Engineer: This site on a SnoaL-like domain-containing protein from Streptosporangiaceae mixes acidic side chains with exposed aromatic and aliphatic ones. How does an 80-residue minibinder satisfy both?

The target is MDMNSADVDFPVSTSFDGGTDADREQLLFLHHEYLRANDDLDYELLTTVWDDNPENRHYNTNGHTYEGLPDWENIWNFYRPQFKLLGPYSPGRVRIVVRGDMACVSADYVSRHKEWIGHGSEHNPSFYRATQVAVRDAGGWKVVHAHFSTQDIGVRPDRG

The starting binder is MESIEFIKDESGKLRIRFKDGDRTVTYRASEKQIRLLKAAAKDRRVRVRPTKRGNLYVFLPQRDADGDLVGAKSFRAKPA

In silico complex, binder last:
Amino acid sequence: MDMNSADVDFPVSTSFDGGTDADREQLLFLHHEYLRANDDLDYELLTTVWDDNPENRHYNTNGHTYEGLPDWENIWNFYRPQFKLLGPYSPGRVRIVVRGDMACVSADYVSRHKEWIGHGSEHNPSFYRATQVAVRDAGGWKVVHAHFSTQDIGVRPDRG
Amino acid sequence: MESIEFIKDESGKLRIRFKDGDRTVTYRASEKQIRLLKAAAKDRRVRVRPTKRGNLYVFLPQRDADGDLVGAKSFRAKPA
């Protein structure tokens, strides 16, 4: 199934704190590329996004910690035959904070439209929260840390 | 040199034509997709790239009337 991300009806917004115009555009592009890599579990694309330091971590929604590109490649090879993408990821409500050569790119309402083969829709949450820490060097901005969690879109207990 | 153009095919359907050297590939396009890309065409931060799955990936910075970045849109266009 193909969706045009420009036409989706759930919350999409962008907020910036700091950074040049170039930093902000590059970080927003990095976020979109990260989502595109996740659409197809495209490891080659991911290597253009993720810094190759073997100590970099991502905290995956499955509850496990993965370290470095080889770990990421292994888990994506394991998952690729086990799900299908029902629609592309949406960028959600993005906030980008830039401080010098470091930035935090965070988002909620990041849609994840996957179906685990052999599982019902209740095992496929509609939205996630994402946090990425990025660092700029001579080659541009790269992600050095990522954290994905499921999002509860129900009414928060403090809002009555 | 990479370039894009907007055409109508012989049946009147809107298309995006992507050229890279001698290679030319034509992609399906909606009126909305064409409008978005035309509106952003002079922005040097627009990115247009063929993907390994055969689609055209388009990344469009979104700017307010003052030219300040307020977000981005992206889409994939299928081959014609």

Analyst: All structures and outcomes here are computational predictions, presumably reasonable guesses rather than measured results.

Engineer: If we introduce Tyr57Phe/Phe59Tyr in the binder's fifth strand, should we expect improvement?

Analyst: Yes, improvement is expected. Phe57 still rests against target Arg36. In a shifted pose, Tyr59 leaves target Glu25 and Leu28, stays against Phe29 and His32, and hydrogen-bonds to the Phe29 backbone. That bond may help, though neither change is isolated. Both enter the parent sequence.

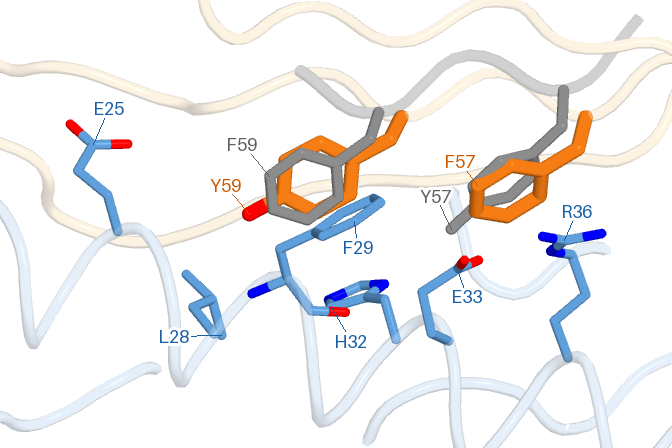
Tyr57Phe/Phe59Tyr near target Phe29, His32 and Arg36, with old side chains gray, new ones orange and target residues blue. Each close-up shows one of several predicted models, with close polar atoms joined by dashes; the text counts only contacts that most of the models share.

Engineer: Does Ser74Tyr/Arg76His, in the sixth strand, do anything to binding?

Analyst: Yes, it greatly weakens predicted binding. The binder shifts, and Tyr74 trades serine's hydrogen bond to target His32 for packing there and a bond to Ser90. His76 lies against target Pro88, giving up arginine's salt bridges to Asp39 and Asp40, plausibly a costly loss.

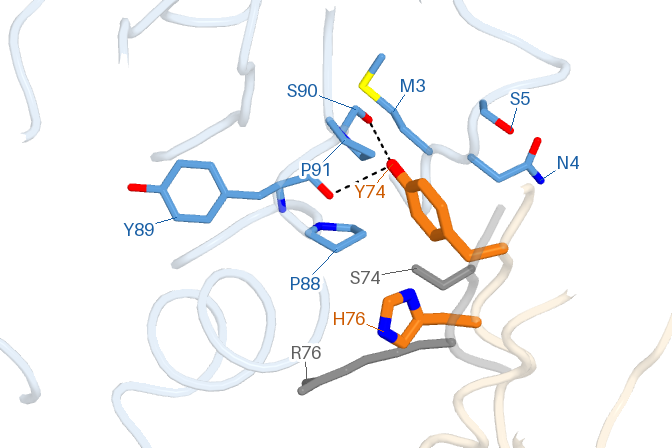
Ser74Tyr/Arg76His near target Pro88, Ser90 and Pro91.

Engineer: Does Arg76Lys alone strengthen the hold on the target?

Analyst: No, predicted binding gets much weaker. The pose moves, and lysine pairs with target Glu33 instead of Asp39 and Asp40. Charge alone seems insufficient; arginine's reach and broad guanidinium group may matter.

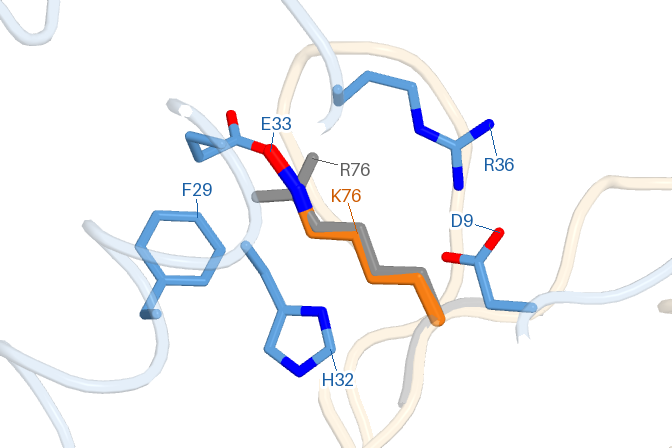
Arg76Lys near target His32 and Glu33, with the old binder laid onto the new pose.

Engineer: Should we expect Leu69Phe/Gly71Phe to improve the binder?

Analyst: No, expect a steep decline. In the parent sequence, loop residue Leu69 nestles against target Phe16, Arg24, Glu25 and Leu28, while Gly71 grazes Thr14 and Leu28. The rings may crowd this patch, but the variant cannot be placed reliably.

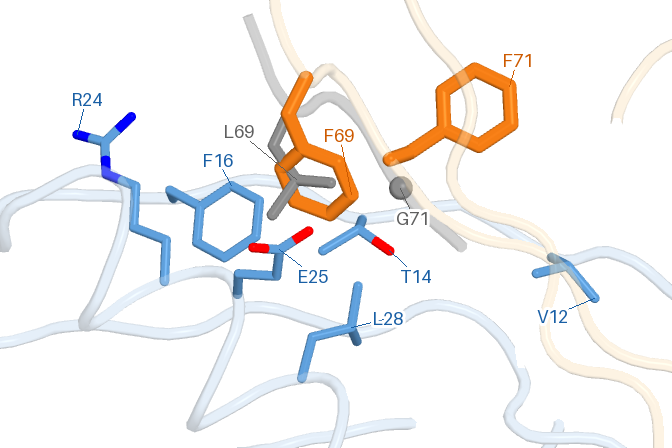
Leu69Phe/Gly71Phe near target Thr14, Phe16 and Leu28.

Engineer: Does Arg63Gly, in the fifth strand, affect binding?

Analyst: Yes, it weakens it in the prediction. Arg63's salt bridge to target Glu25 disappears, and glycine makes no lasting contact. Binder Arg44 picks up Glu25 as the pose shifts, apparently without compensating.

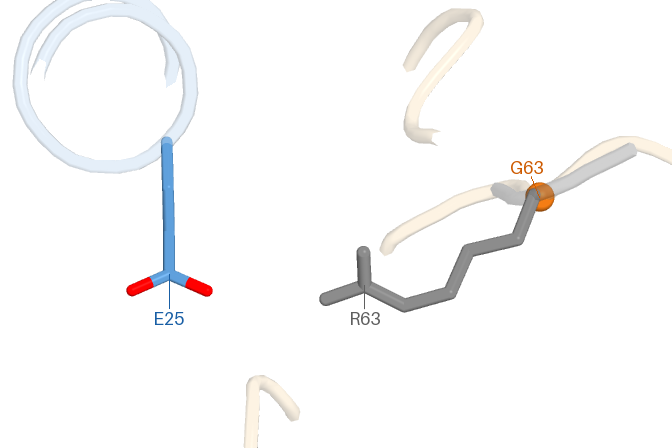
Arg63Gly near target Glu25.

Engineer: Does Phe75Met/Lys78Glu tighten the grip?

Analyst: No, the modelled grip is far weaker, with no dependable pose. Phe75, in the sixth strand, only brushes target Asn4, and loop residue Lys78 has no regular partner, so the contacts don't explain it.

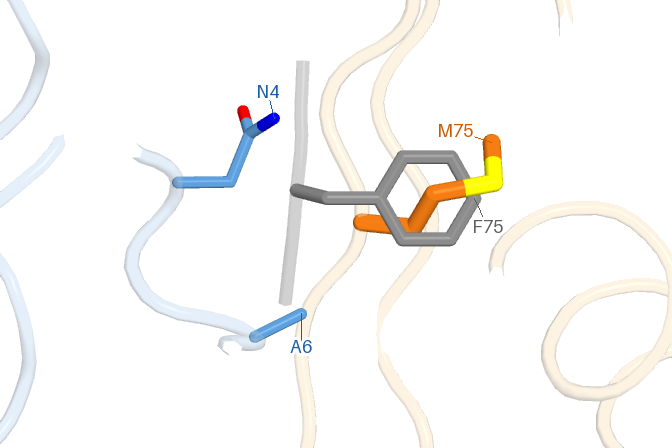
Phe75Met near target Asn4 and Ala6, with the variant laid onto the earlier design's pose.

Engineer: Should we expect improvement from Asp68Arg, in a loop?

Analyst: Yes, improvement is expected. Aspartate has no stable target contact, and arginine just reaches target Asp21 in a shifted pose. Reversing the charge beside an acidic surface probably helps even without a salt bridge. Arg68 joins the parent sequence.

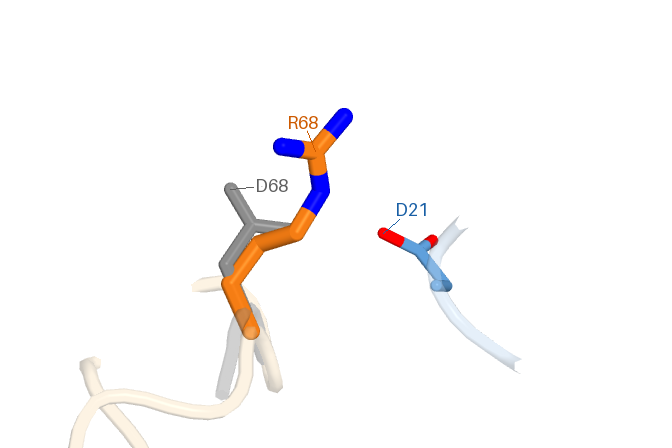
Asp68Arg near target Asp21.

Engineer: Does Ala72Met/Arg76Glu do anything to binding?

Analyst: Yes, it sharply weakens computed binding and leaves the pose uncertain. Ala72, in the sixth strand, sits against target Leu28 and His32, where methionine may not fit. Glutamate would put negative charge where Arg76 pairs with target Asp39 and Asp40. Either could be responsible.

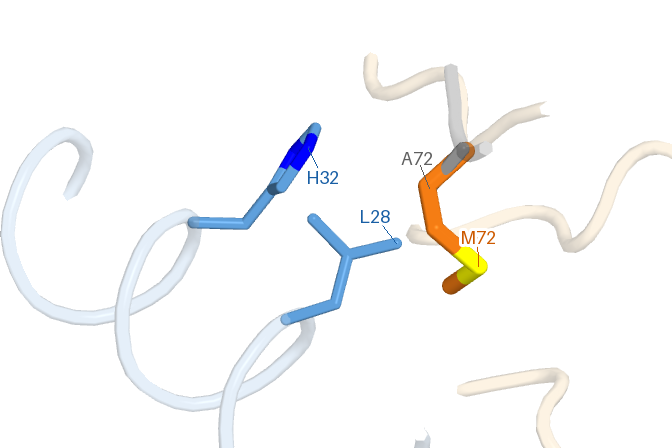
Ala72Met near target Leu28 and His32, with the variant laid onto the earlier design's pose.

Engineer: Does Lys38Glu/Pro61Leu strengthen the hold?

Analyst: Yes, it strengthens predicted binding. Neither old residue keeps a target contact, nor does Glu38 in the helix, and Leu61 only skims target Glu25 and Leu28. The pose shifts, however: binder Ser30, Lys32 and Gln33 gain target Asp9, while binder Arg45 and Arg63 release target Glu25. Removing proline may regularize the fifth strand, but the credit can't be divided. The parent sequence takes both changes.

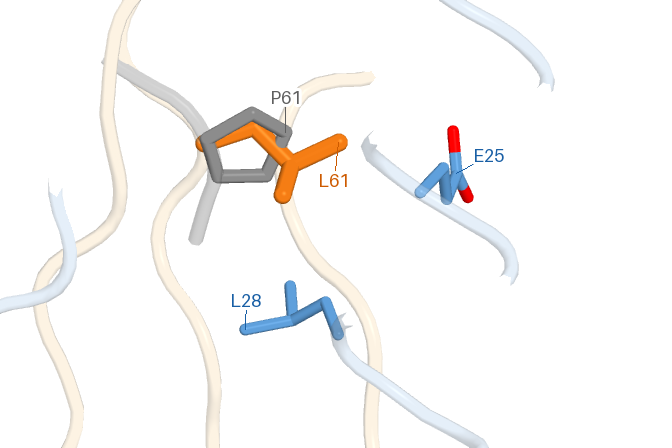
Pro61Leu near target Glu25 and Leu28, with the old binder laid onto the new pose.

Engineer: If we introduce Lys52Leu/Gly71Ala, should the binder improve?

Analyst: No, expect a large decline. Loop residue 52 exchanges a salt bridge with target Asp42 for packing against Asp39, Leu85 and Pro88, and binder Arg53 loses its bridge to target Asp40. Ala71, like glycine, lightly meets target Thr14 through Phe16. The lost charge pairs are a plausible cause, though alanine may contribute.

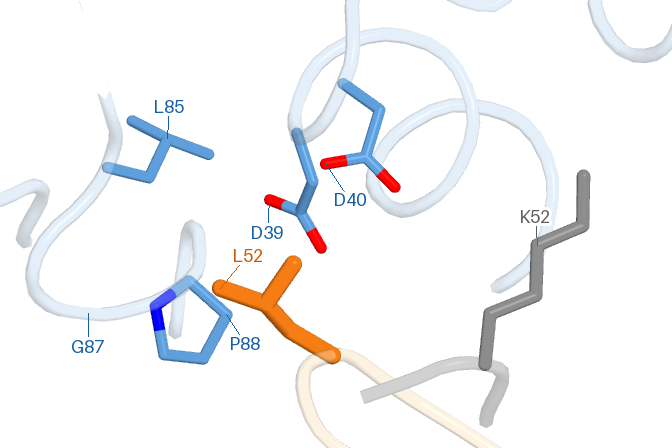
Lys52Leu near target Asp39, Leu85 and Pro88, with the old binder laid onto the new pose.

Engineer: Does Arg49Glu/Val70Tyr affect binding?

Analyst: Yes, it is predicted to weaken it severely, and no trustworthy pose emerges. Arg49, in the fourth strand, lies against target Phe29 and His32; Val70, in the sixth, has glancing contact around Phe16. An acid near this acidic helix, or the added bulk, could be unwelcome.

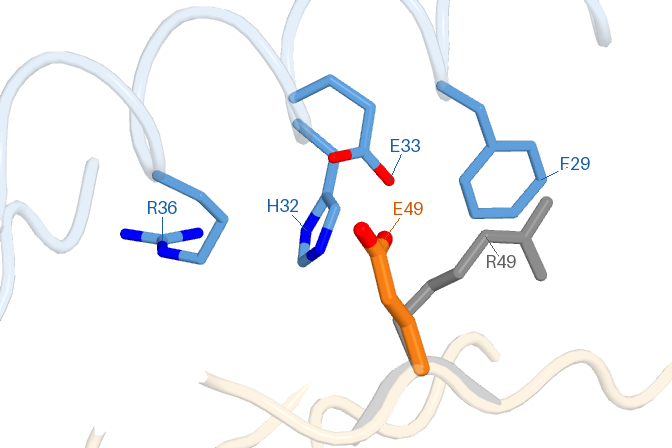
Arg49Glu near target Phe29, His32 and Glu33, with the variant laid onto the earlier design's pose.

Engineer: Does Gly67Ala/Val70Glu strengthen the hold?

Analyst: No, expected binding falls steeply. Loop position 67 still grazes target Asp21. Glu70 gains a backbone hydrogen bond with target Phe16, while binder Phe57 leaves target Pro88. These small differences hardly explain the drop.

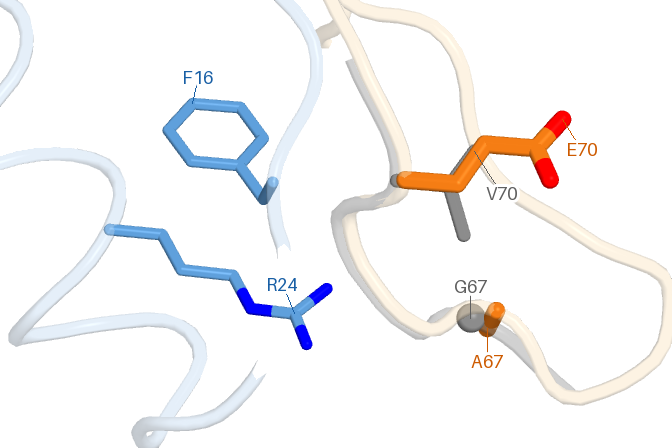
Gly67Ala/Val70Glu near target Phe16 and Arg24.

Engineer: Should we expect Arg47Ser, in the fourth strand, to help?

Analyst: No, expect a major decline. Arginine both forms a salt bridge with target Glu25 and covers Phe29. Serine, short and neutral, scarcely reaches Glu25, so losing both roles probably accounts for it.

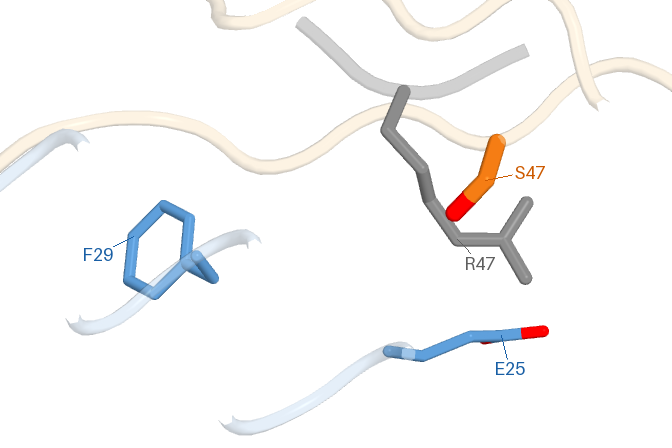
Arg47Ser near target Glu25 and Phe29.

Engineer: Does Gln33Met, in the helix, do anything to binding?

Analyst: Yes, it weakens modelled binding greatly. Methionine keeps the packing against target Asp9 and Phe10 but loses glutamine's hydrogen bond to the Asp9 backbone. Binder Ser30 also lets go of that aspartate, suggesting the amide anchors this region.

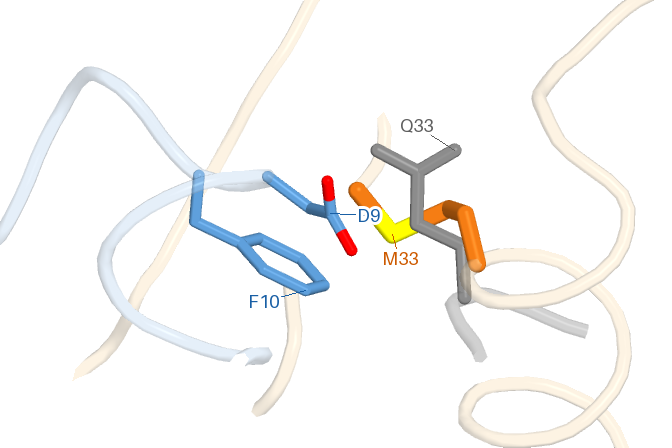
Gln33Met near target Asp9 and Phe10.

Engineer: Does Leu36Arg/Arg49Met tighten the grip?

Analyst: No, the predicted grip gets much weaker. Helix position 36 stays against target Phe10 and gains a salt bridge to Asp7, and Met49 keeps target Phe29 and His32. Yet binder Ser30 loses target Asp9, and binder Phe57 loses target Arg36 and Pro88. Those indirect losses may outweigh the new bridge.

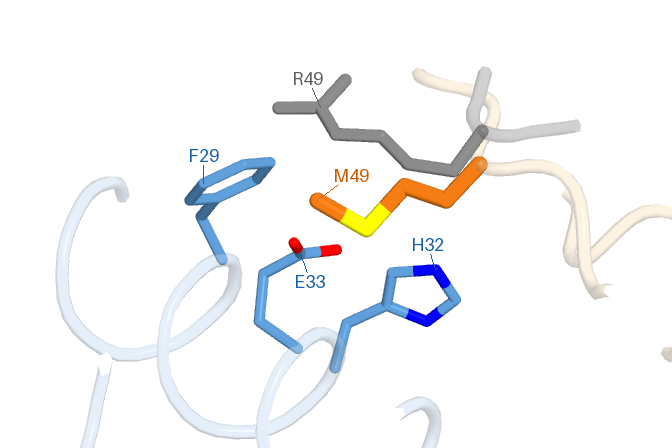
Arg49Met near target Phe29, His32 and Glu33.

Engineer: If we introduce Gln33Lys/Lys73Tyr, should the binder improve?

Analyst: No, expect a sharp decline, with no reliable placement. The changes remove the amide bonded to target Asp9 and the sixth-strand lysine lying against target Phe10 and Ser13. Either loss could unseat the binder.

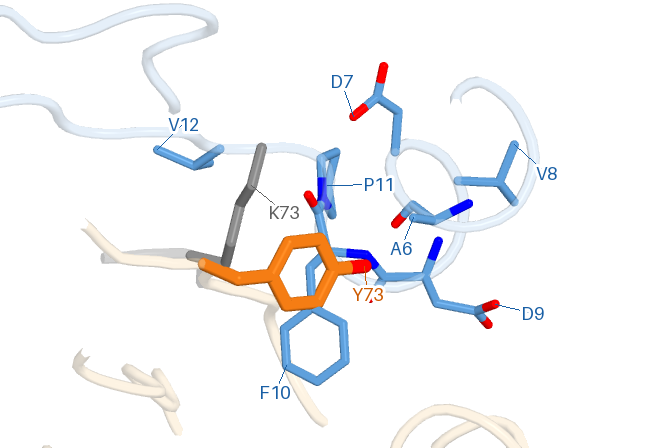
Lys73Tyr near target Asp9, Phe10 and Val12, with the variant laid onto the earlier design's pose.

Engineer: Does Lys73Asp alone affect binding?

Analyst: Yes, it greatly weakens predicted binding. Aspartate leaves target Phe10 and Ser13 and just brushes Arg36, while the shifted binder loses its helix contacts with target Asp9. Lysine's long, flexible, positive side chain seems to suit this spot.

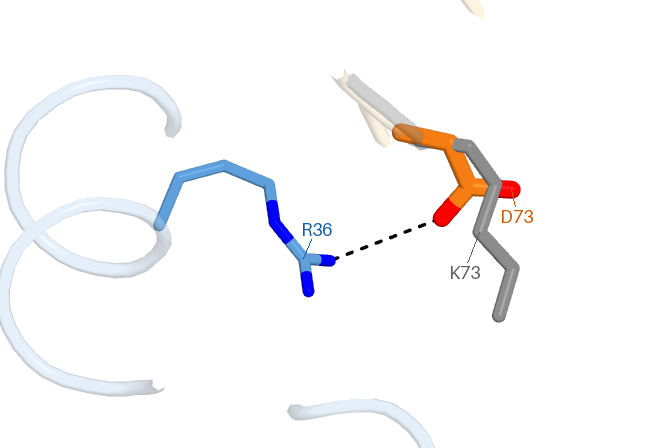
Lys73Asp near target Arg36, with the old binder laid onto the new pose.

Engineer: Which design is best overall?

Analyst: The one carrying Lys38Glu/Tyr57Phe/Phe59Tyr/Pro61Leu/Asp68Arg, predicted to be far better than the start, with a confidently modelled interface.

Its sequence is MESIEFIKDESGKLRIRFKDGDRTVTYRASEKQIRLLEAAAKDRRVRVRPTKRGNLFVYLLQRDADGRLVGAKSFRAKPA

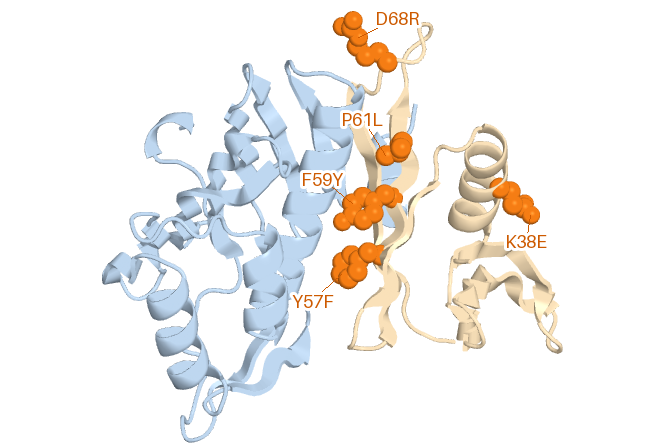
The final complex, with the target pale blue, the binder pale orange and side chains differing from the start as orange spheres.

Engineer: What does this target want from a binder?

Analyst: The predictions favor positive side chains facing its acids: binder Arg47 at target Glu25, Arg63 and Arg68 near Asp21, Lys52 at Asp42 and Arg53 at Asp40. They also favor Arg76, although it ends up against target Pro88.

Binder Phe57, Tyr59 and Arg49 supply rings and a long side chain over the target helix around Phe29 and His32, and Leu69 covers target Phe16. Target Asp9 and Phe10 favor an amide at binder position 33 and lysine at 73, while binder Ala72 and Ser74 pair backbones with the target's strand.

The predictions argue against shortening the basic side chains or swapping hydrogen bonds and salt bridges for packing alone. Added bulk at binder positions 69 to 72 also looks risky, though that evidence comes only from paired changes.